Interviewer: The target is an SGNH/GDSL hydrolase family protein from Limosilactobacillus reuteri.

Target sequence: MYILGDNINTLEKKATLGEFIQEIHSVSPKAKIYWIYGWFGDYDTAFTPIKNACEANGATGIDVNDLNTTKNQNQLGATRHGINGETWRITRPGEAIHLGDKGMKAIADRVISNFDF

Starting minibinder: QNYVGSILDVPPDPEKEKKLLAGSDNDKDANNLILVIKKNKDGSLDVKTFVYKKEEKTLTEREYVFKDVDALTDFLAKILYEFEHGLLQ

Folding the sequences together gives this model.
Amino acid sequence: MYILGDNINTLEKKATLGEFIQEIHSVSPKAKIYWIYGWFGDYDTAFTPIKNACEANGATGIDVNDLNTTKNQNQLGATRHGINGETWRITRPGEAIHLGDKGMKAIADRVISNFDF
Amino acid sequence: QNYVGSILDVPPDPEKEKKLLAGSDNDKDANNLILVIKKNKDGSLDVKTFVYKKEEKTLTEREYVFKDVDALTDFLAKILYEFEHGLLQ
Repeated sequence: MYILGDNINTLEKKATLGEFIQEIHSVSPKAKIYWIYGWFGDYDTAFTPIKNACEANGATGIDVNDLNTTKNQNQLGATRHGINGETWRITRPGEAIHLGDKGMKAIADRVISNFDF
Repeated sequence: QNYVGSILDVPPDPEKEKKLLAGSDNDKDANNLILVIKKNKDGSLDVKTFVYKKEEKTLTEREYVFKDVDALTDFLAKILYEFEHGLLQ
């Protein structure tokens, strides 16, 4: 299992993550657990606490922070593609810093590369 | 939004897994996406998704079968995109 969210993870979320990993292992002791982090937040308050909680509890953290580049964001004026082929243009700055189609593919490729099949 | 994925060496107990995911109070403050992935001996992949929607307080379970890892990768990109943008049902 892996957990990735757009909410900033705090120290409180870090404690909860460790307990959640332990609960998963209590019912699936051989589960390989992956947690995706790094798009929003910072290392001091989010990414390092998540990484440490994963390492302490036998889960694999997947850091995607280096994938958060301008090419992988929506950007103002960009066209996005929905799951059913819908298209729309990015007109708001707050939406422009979110993942674009290229960014989602890059994250998926990194996640799959970390899986031990 | 939170994402959780698992690759299990042994098939999970579906009822214990569902009870765990439905009973977790720690993740009820946010939307959650959980993927449970099992690789079969023939190289195909069984995927179960759990989508928790905070506003509706609903947990929706779906099942998929993919022929190979390339098909899973394409699905992962799509479902992460939809979840990130609030489009996932």

All structures and binding effects here are computational predictions, not experimental measurements.

Would G5I/L76M be a step backward for this binder?

Designer: No, the prediction is more like standing still. In the binder's first strand, G5 makes backbone hydrogen bonds with target M1 and Y2, whereas isoleucine finds no lasting partner. In its third helix, M76 keeps leucine's contacts with target A108 and V111 but trades I112 for F115. The two effects cannot be separated, and the starting design remains the template for further edits.

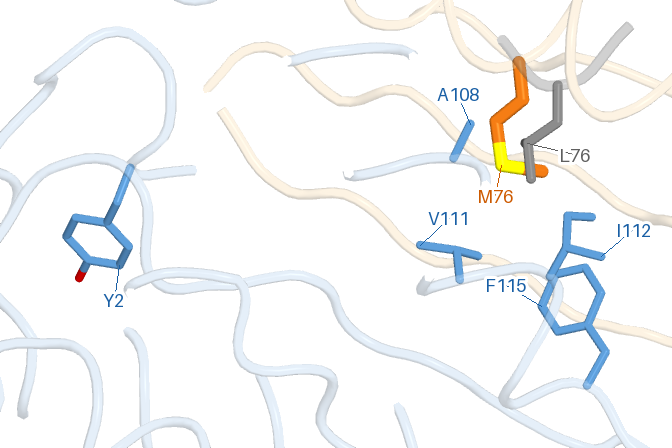
L76M near target A108, V111, I112 and F115, with the old side chain gray, the new one orange and target residues blue. Here and below, any dashes link polar atoms that lie close in one sampled model; the text follows the consensus of the predictions, so the two can differ.

Interviewer: Is the L80V variant worse at binding the target than the template?

Designer: Yes, it is predicted to be worse. L80, in the binder's third helix, only grazes target M104 and I107. Valine rests against M104, but binder L76 loses target V111. Valine is shorter and less suited to a helix, which may disturb the fit. Leucine stays.

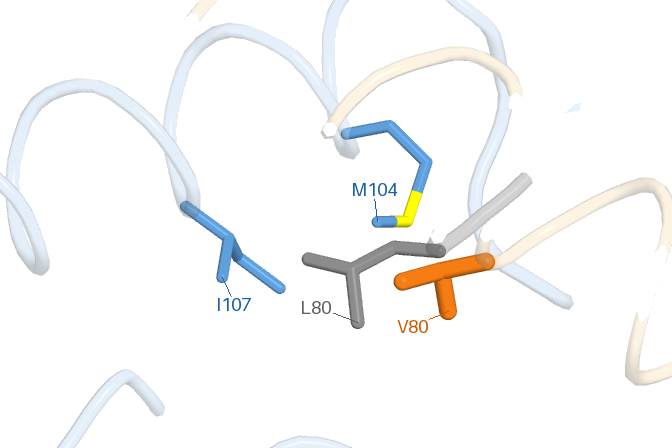
L80V beside target M104 and I107.

Interviewer: True or false: the Q1V variant would outperform the template.

Designer: False, the two tie in the predictions. The binder's first residue hydrogen-bonds to target D6 through its backbone either way, so its side chain may matter little. Binder Y3 gains contact with target I36, and binder V4 with target W35, without a clear benefit. The edit is left out.

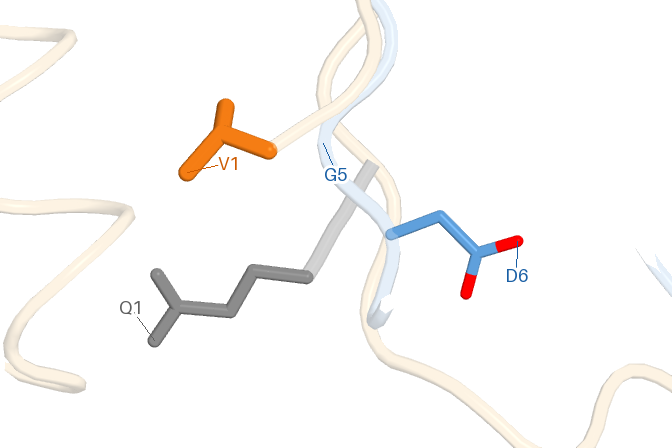
Q1V near target G5 and D6, with the old binder laid onto the new pose.

Interviewer: Is V10P predicted to strengthen or weaken binding?

Designer: To strengthen it. In a binder loop, V10 brushes target K30, while proline has no consistent contact, and binder L8 loses target A31. The contacts do not explain the gain, though proline may stiffen the loop in a useful shape. V10P joins the template.

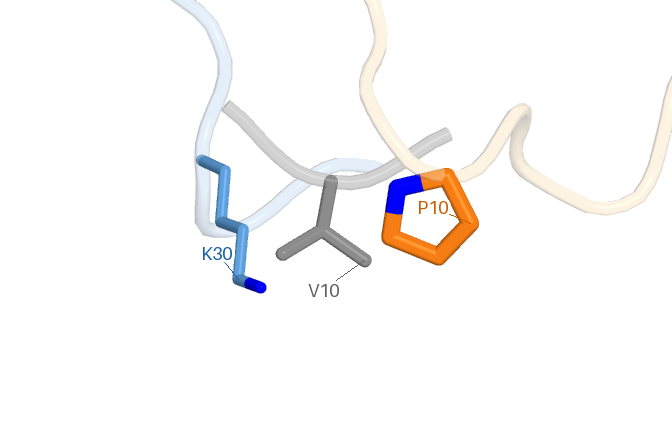
V10P beside target K30.

Interviewer: Would Y3S be a step backward?

Designer: No, modelled binding hardly moves. Y3, in the binder's first strand, lies against target I3 in this template, and serine gives that up. Elsewhere, binder I34 meets target F20. The aromatic ring seems dispensable in this pose, but removing it brings no advantage, so Y3 stays.

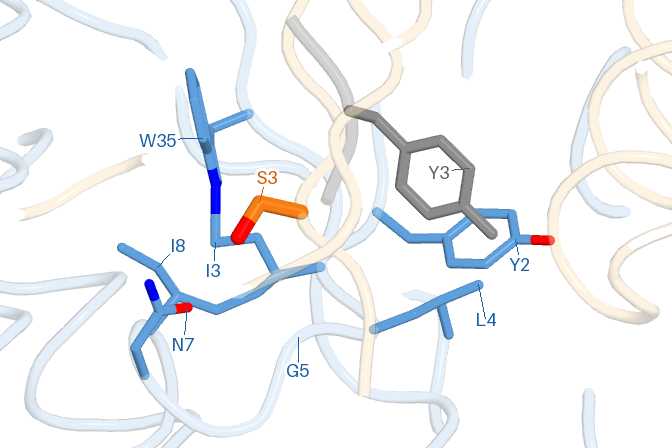
Y3S near target Y2, I3, L4 and W35, with the old binder laid onto the new pose.

Interviewer: Is the P10E variant worse at binding than the template?

Designer: Yes, its computed binding is worse. Neither loop residue holds a steady contact with the target, and the decline comes despite new backbone hydrogen bonds from binder N2 and V4 to target G5 and Y34. Since proline beats both valine and glutamate, its restraint on the backbone is a plausible reason. P10 is kept.

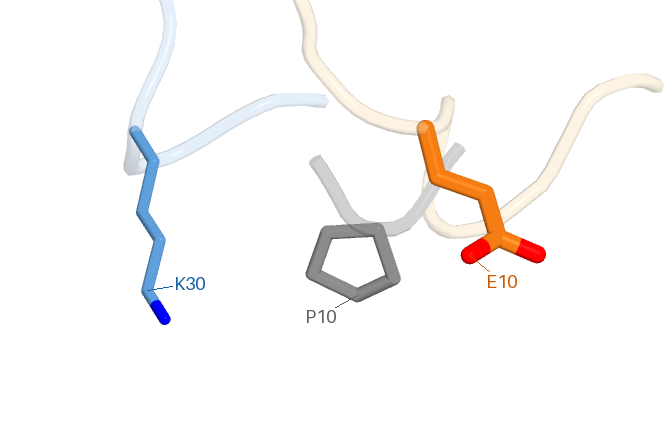
P10E beside target K30.

Interviewer: True or false: L72K would outperform the template.

Designer: False, it is predicted to underperform by a wide margin. L72, in the binder's third helix, sits against target I112. Lysine still reaches that residue, but the pose shifts, binder T73 loses target I112, and binder V4 loses target Y2. The likely cost is placing a charge against a hydrophobic surface. The template keeps leucine.

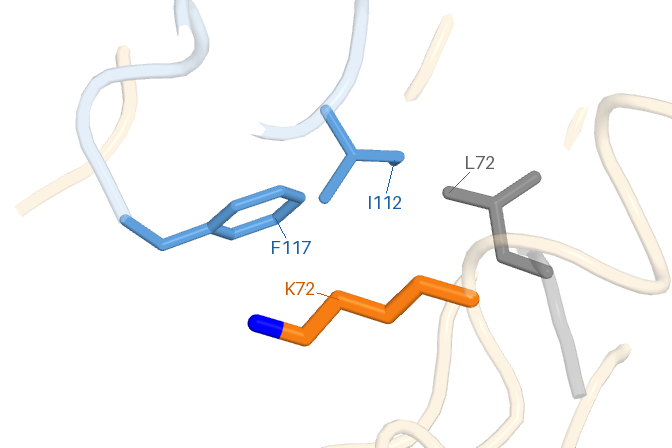
L72K near target I112 and F117, with the old binder laid onto the new pose.

Interviewer: Is I37A predicted to strengthen or weaken binding?

Designer: To weaken it greatly. From the binder's second strand, I37 reaches target M1 and F115, and alanine reaches neither. Binder L20 also loses target F20, and a new salt bridge between binder D74 and target K105 does not compensate. So small a side chain probably leaves a gap in the hydrophobic packing. I37 stays.

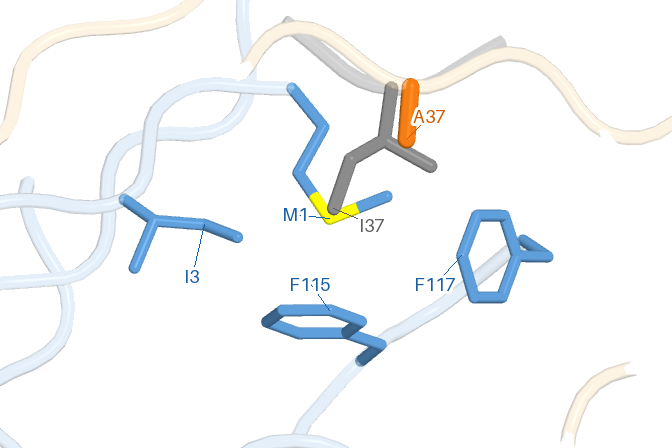
I37A near target M1, I3, F115 and F117.

Interviewer: Would S6I be a step backward?

Designer: No, a predicted step forward. S6, in the binder's first strand, only skims target M1 and K32. With isoleucine the pose shifts, and the residue forms a backbone hydrogen bond with target Y34 and leans on F115. Binder L80 and E84 also gain target I36 and W39, respectively. Isoleucine favors strands and is hydrophobic, both of which may help it lie along the target's strand. S6I is carried forward.

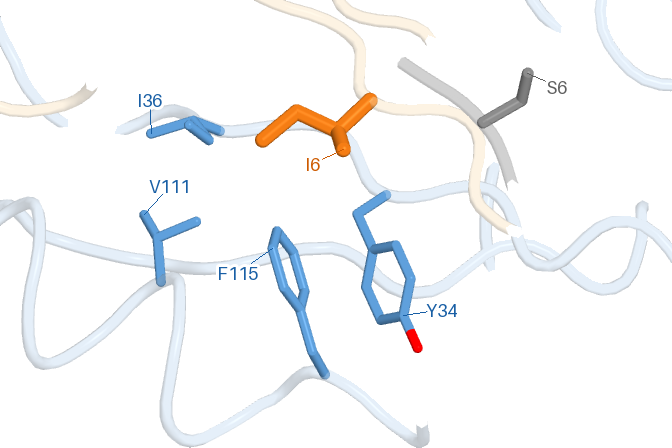
S6I near target Y34, I36, V111 and F115, with the old binder laid onto the new pose.

Interviewer: Is the L80P variant worse than the template?

Designer: Yes, far worse in the prediction. Binder L80 now nestles against target I36 and W39, whereas proline contacts M104 instead. The pose moves, and binder V4 loses both its backbone hydrogen bond and its packing with target I36. Proline lacks the amide hydrogen that a helix needs, so it probably distorts the third helix. Like valine, it also lacks leucine's reach. L80 is retained.

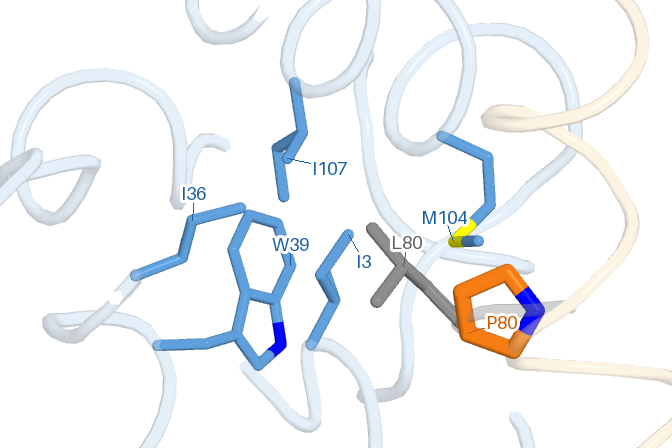
L80P near target I36, W39, M104 and I107.

Interviewer: True or false: P11Q/D27F would outperform the template.

Designer: True, it is expected to bind better. Binder loop residue 11 loses its contact with target S28, while position 27 in the second helix goes from an unengaged aspartate to a phenylalanine against target F20. As the pose shifts, binder D9 hydrogen-bonds to target S28 and touches A31, and binder P10 meets target K30. Covering F20 may help, but this round cannot assign the credit to either edit. Both enter the template.

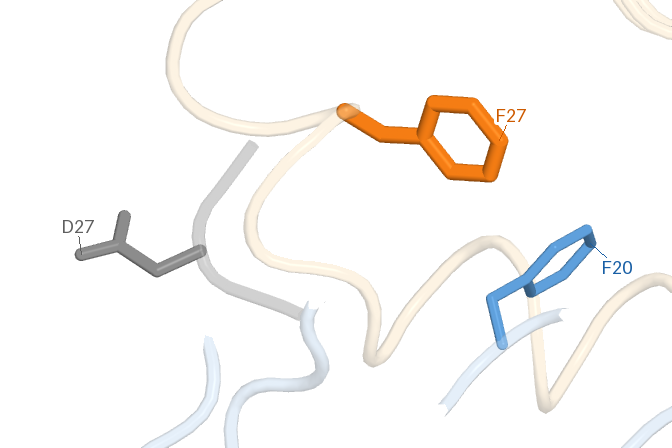
D27F beside target F20, with the old binder laid onto the new pose.

Interviewer: Is L87W predicted to strengthen or weaken binding?

Designer: Neither; predicted binding stays about the same. In the binder's tail, leucine and tryptophan both lie against target W88, so the larger ring appears to add little. A salt bridge also forms between binder D29 and target K14. The template is unchanged.

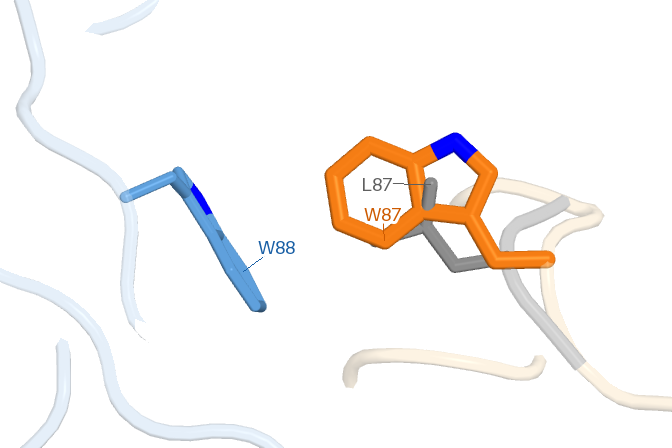
L87W beside target W88.

Interviewer: Would K28Q be a step backward?

Designer: No, computed binding holds level. K28, in the binder's second helix, touches target K14, and glutamine lets that contact go. An encounter between two positively charged side chains may be worth little to begin with. The edit is not carried forward.

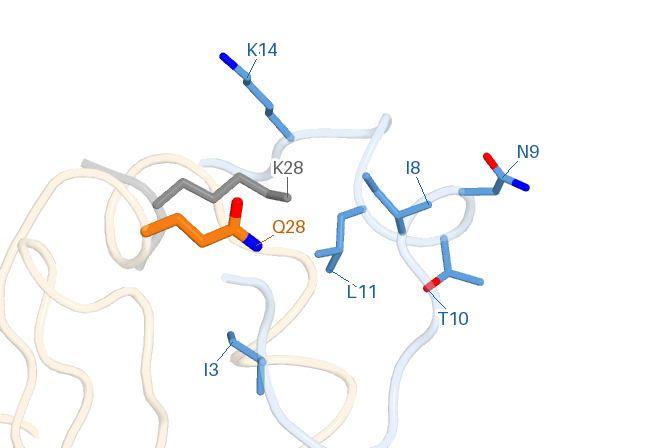
K28Q near target I8, N9 and K14.

Interviewer: Is the I6S variant worse at binding than the template?

Designer: Yes, returning to serine is predicted to be worse. It keeps the backbone hydrogen bond with target Y34 and the contact with F115, but the pose shifts, and binder Q1, Y3 and D25 lose target A46, I50 and K14, respectively. That suggests isoleucine's value lies in its bulk and strand preference, since either residue can make the hydrogen bond. I6 stays.

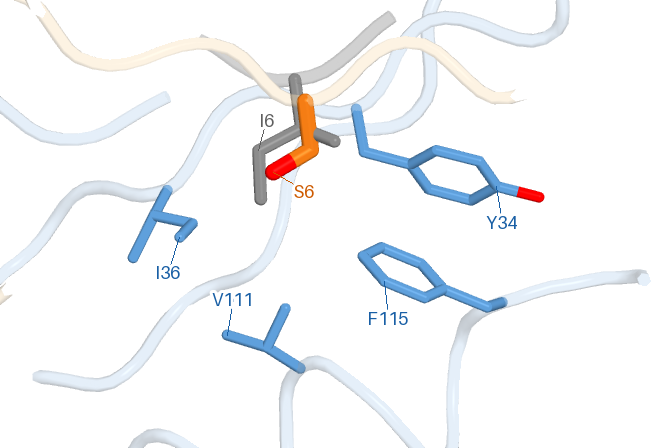
I6S near target Y34, I36, V111 and F115.

Interviewer: True or false: F27M would outperform the template.

Designer: False, the prediction is a tie. Methionine covers target F20 as phenylalanine does, so an aromatic ring seems unnecessary. In the shifted pose, binder S24 hydrogen-bonds to target E23 and binder N26 reaches target F20, while binder D25 loses target K14. F27 remains.

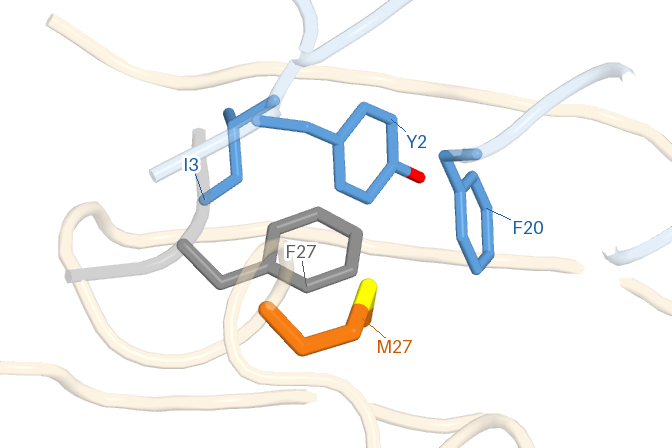
F27M near target Y2, I3 and F20.

Interviewer: Is I37M predicted to strengthen or weaken binding?

Designer: Neither; the two are modelled as about equal. Binder I37 now makes only glancing contact with target F115 and F117. Methionine settles onto F115, but binder L8 loses target Y34 and F115, among other rearrangements. Set beside the alanine round, this suggests the position needs hydrophobic bulk more than one exact shape. The template keeps I37.

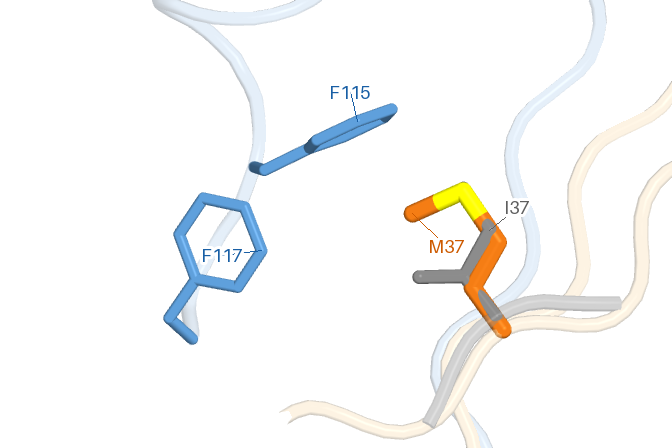
I37M beside target F115 and F117.

Interviewer: Would Q1M be a step backward?

Designer: No, predicted binding stays where it is. Both residues rest on target A46, and a new contact between binder F27 and target W35 makes no clear difference. As with valine, this end of the binder looks tolerant. Q1 stays.

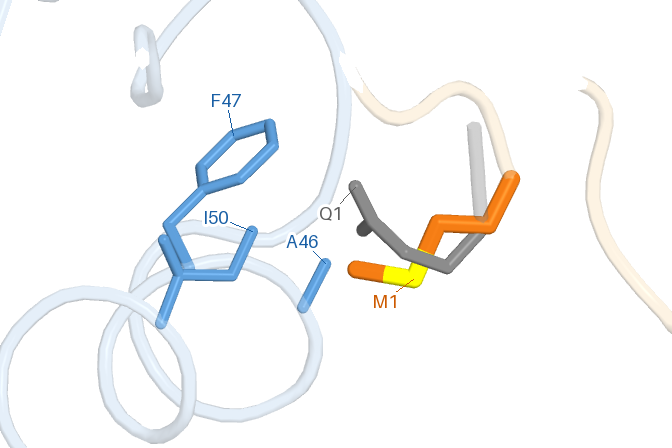
Q1M near target A46, F47 and I50.

Interviewer: Which design is best overall?

Designer: The one carrying S6I/V10P/P11Q/D27F. It is predicted to bind far better than the start, and its interface is modelled with confidence.

Its sequence: QNYVGIILDPQPDPEKEKKLLAGSDNFKDANNLILVIKKNKDGSLDVKTFVYKKEEKTLTEREYVFKDVDALTDFLAKILYEFEHGLLQ

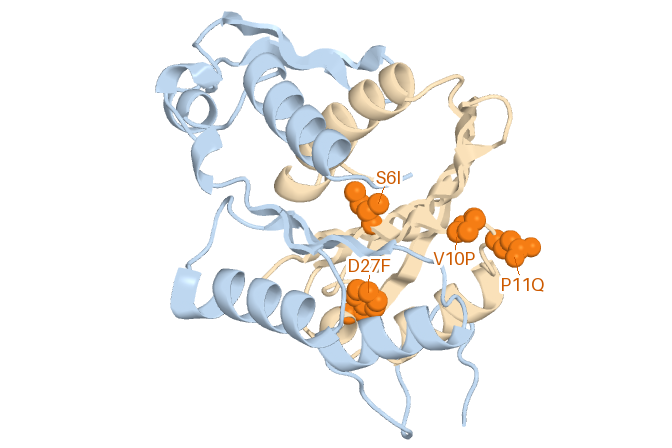
The whole final complex, with the target pale blue, the binder pale orange and side chains that differ from the start as orange spheres.

Interviewer: What does this target want from a binder?

Designer: The predictions favor a paired strand supported by hydrophobic packing. Binder V4, I6 and L8 make backbone hydrogen bonds with target I36, Y34 and K32, and isoleucine beats serine at position 6, beside target F115. In the binder's third helix, leucine suits position 72 against target I112 and position 80 against target I36 and W39, with binder L76 covering target A108, V111 and I112.

They also favor a bulky hydrophobic residue at binder position 37 and proline at 10. Phenylalanine and methionine serve equally at 27, against target F20, although the gain from replacing aspartate is seen only together with P11Q. Binder positions 1, 3, 28 and 87 tolerate the edits tried. The changes to avoid, on these predictions, are lysine at 72, alanine at 37, valine or proline at 80, glutamate at 10 and serine at 6.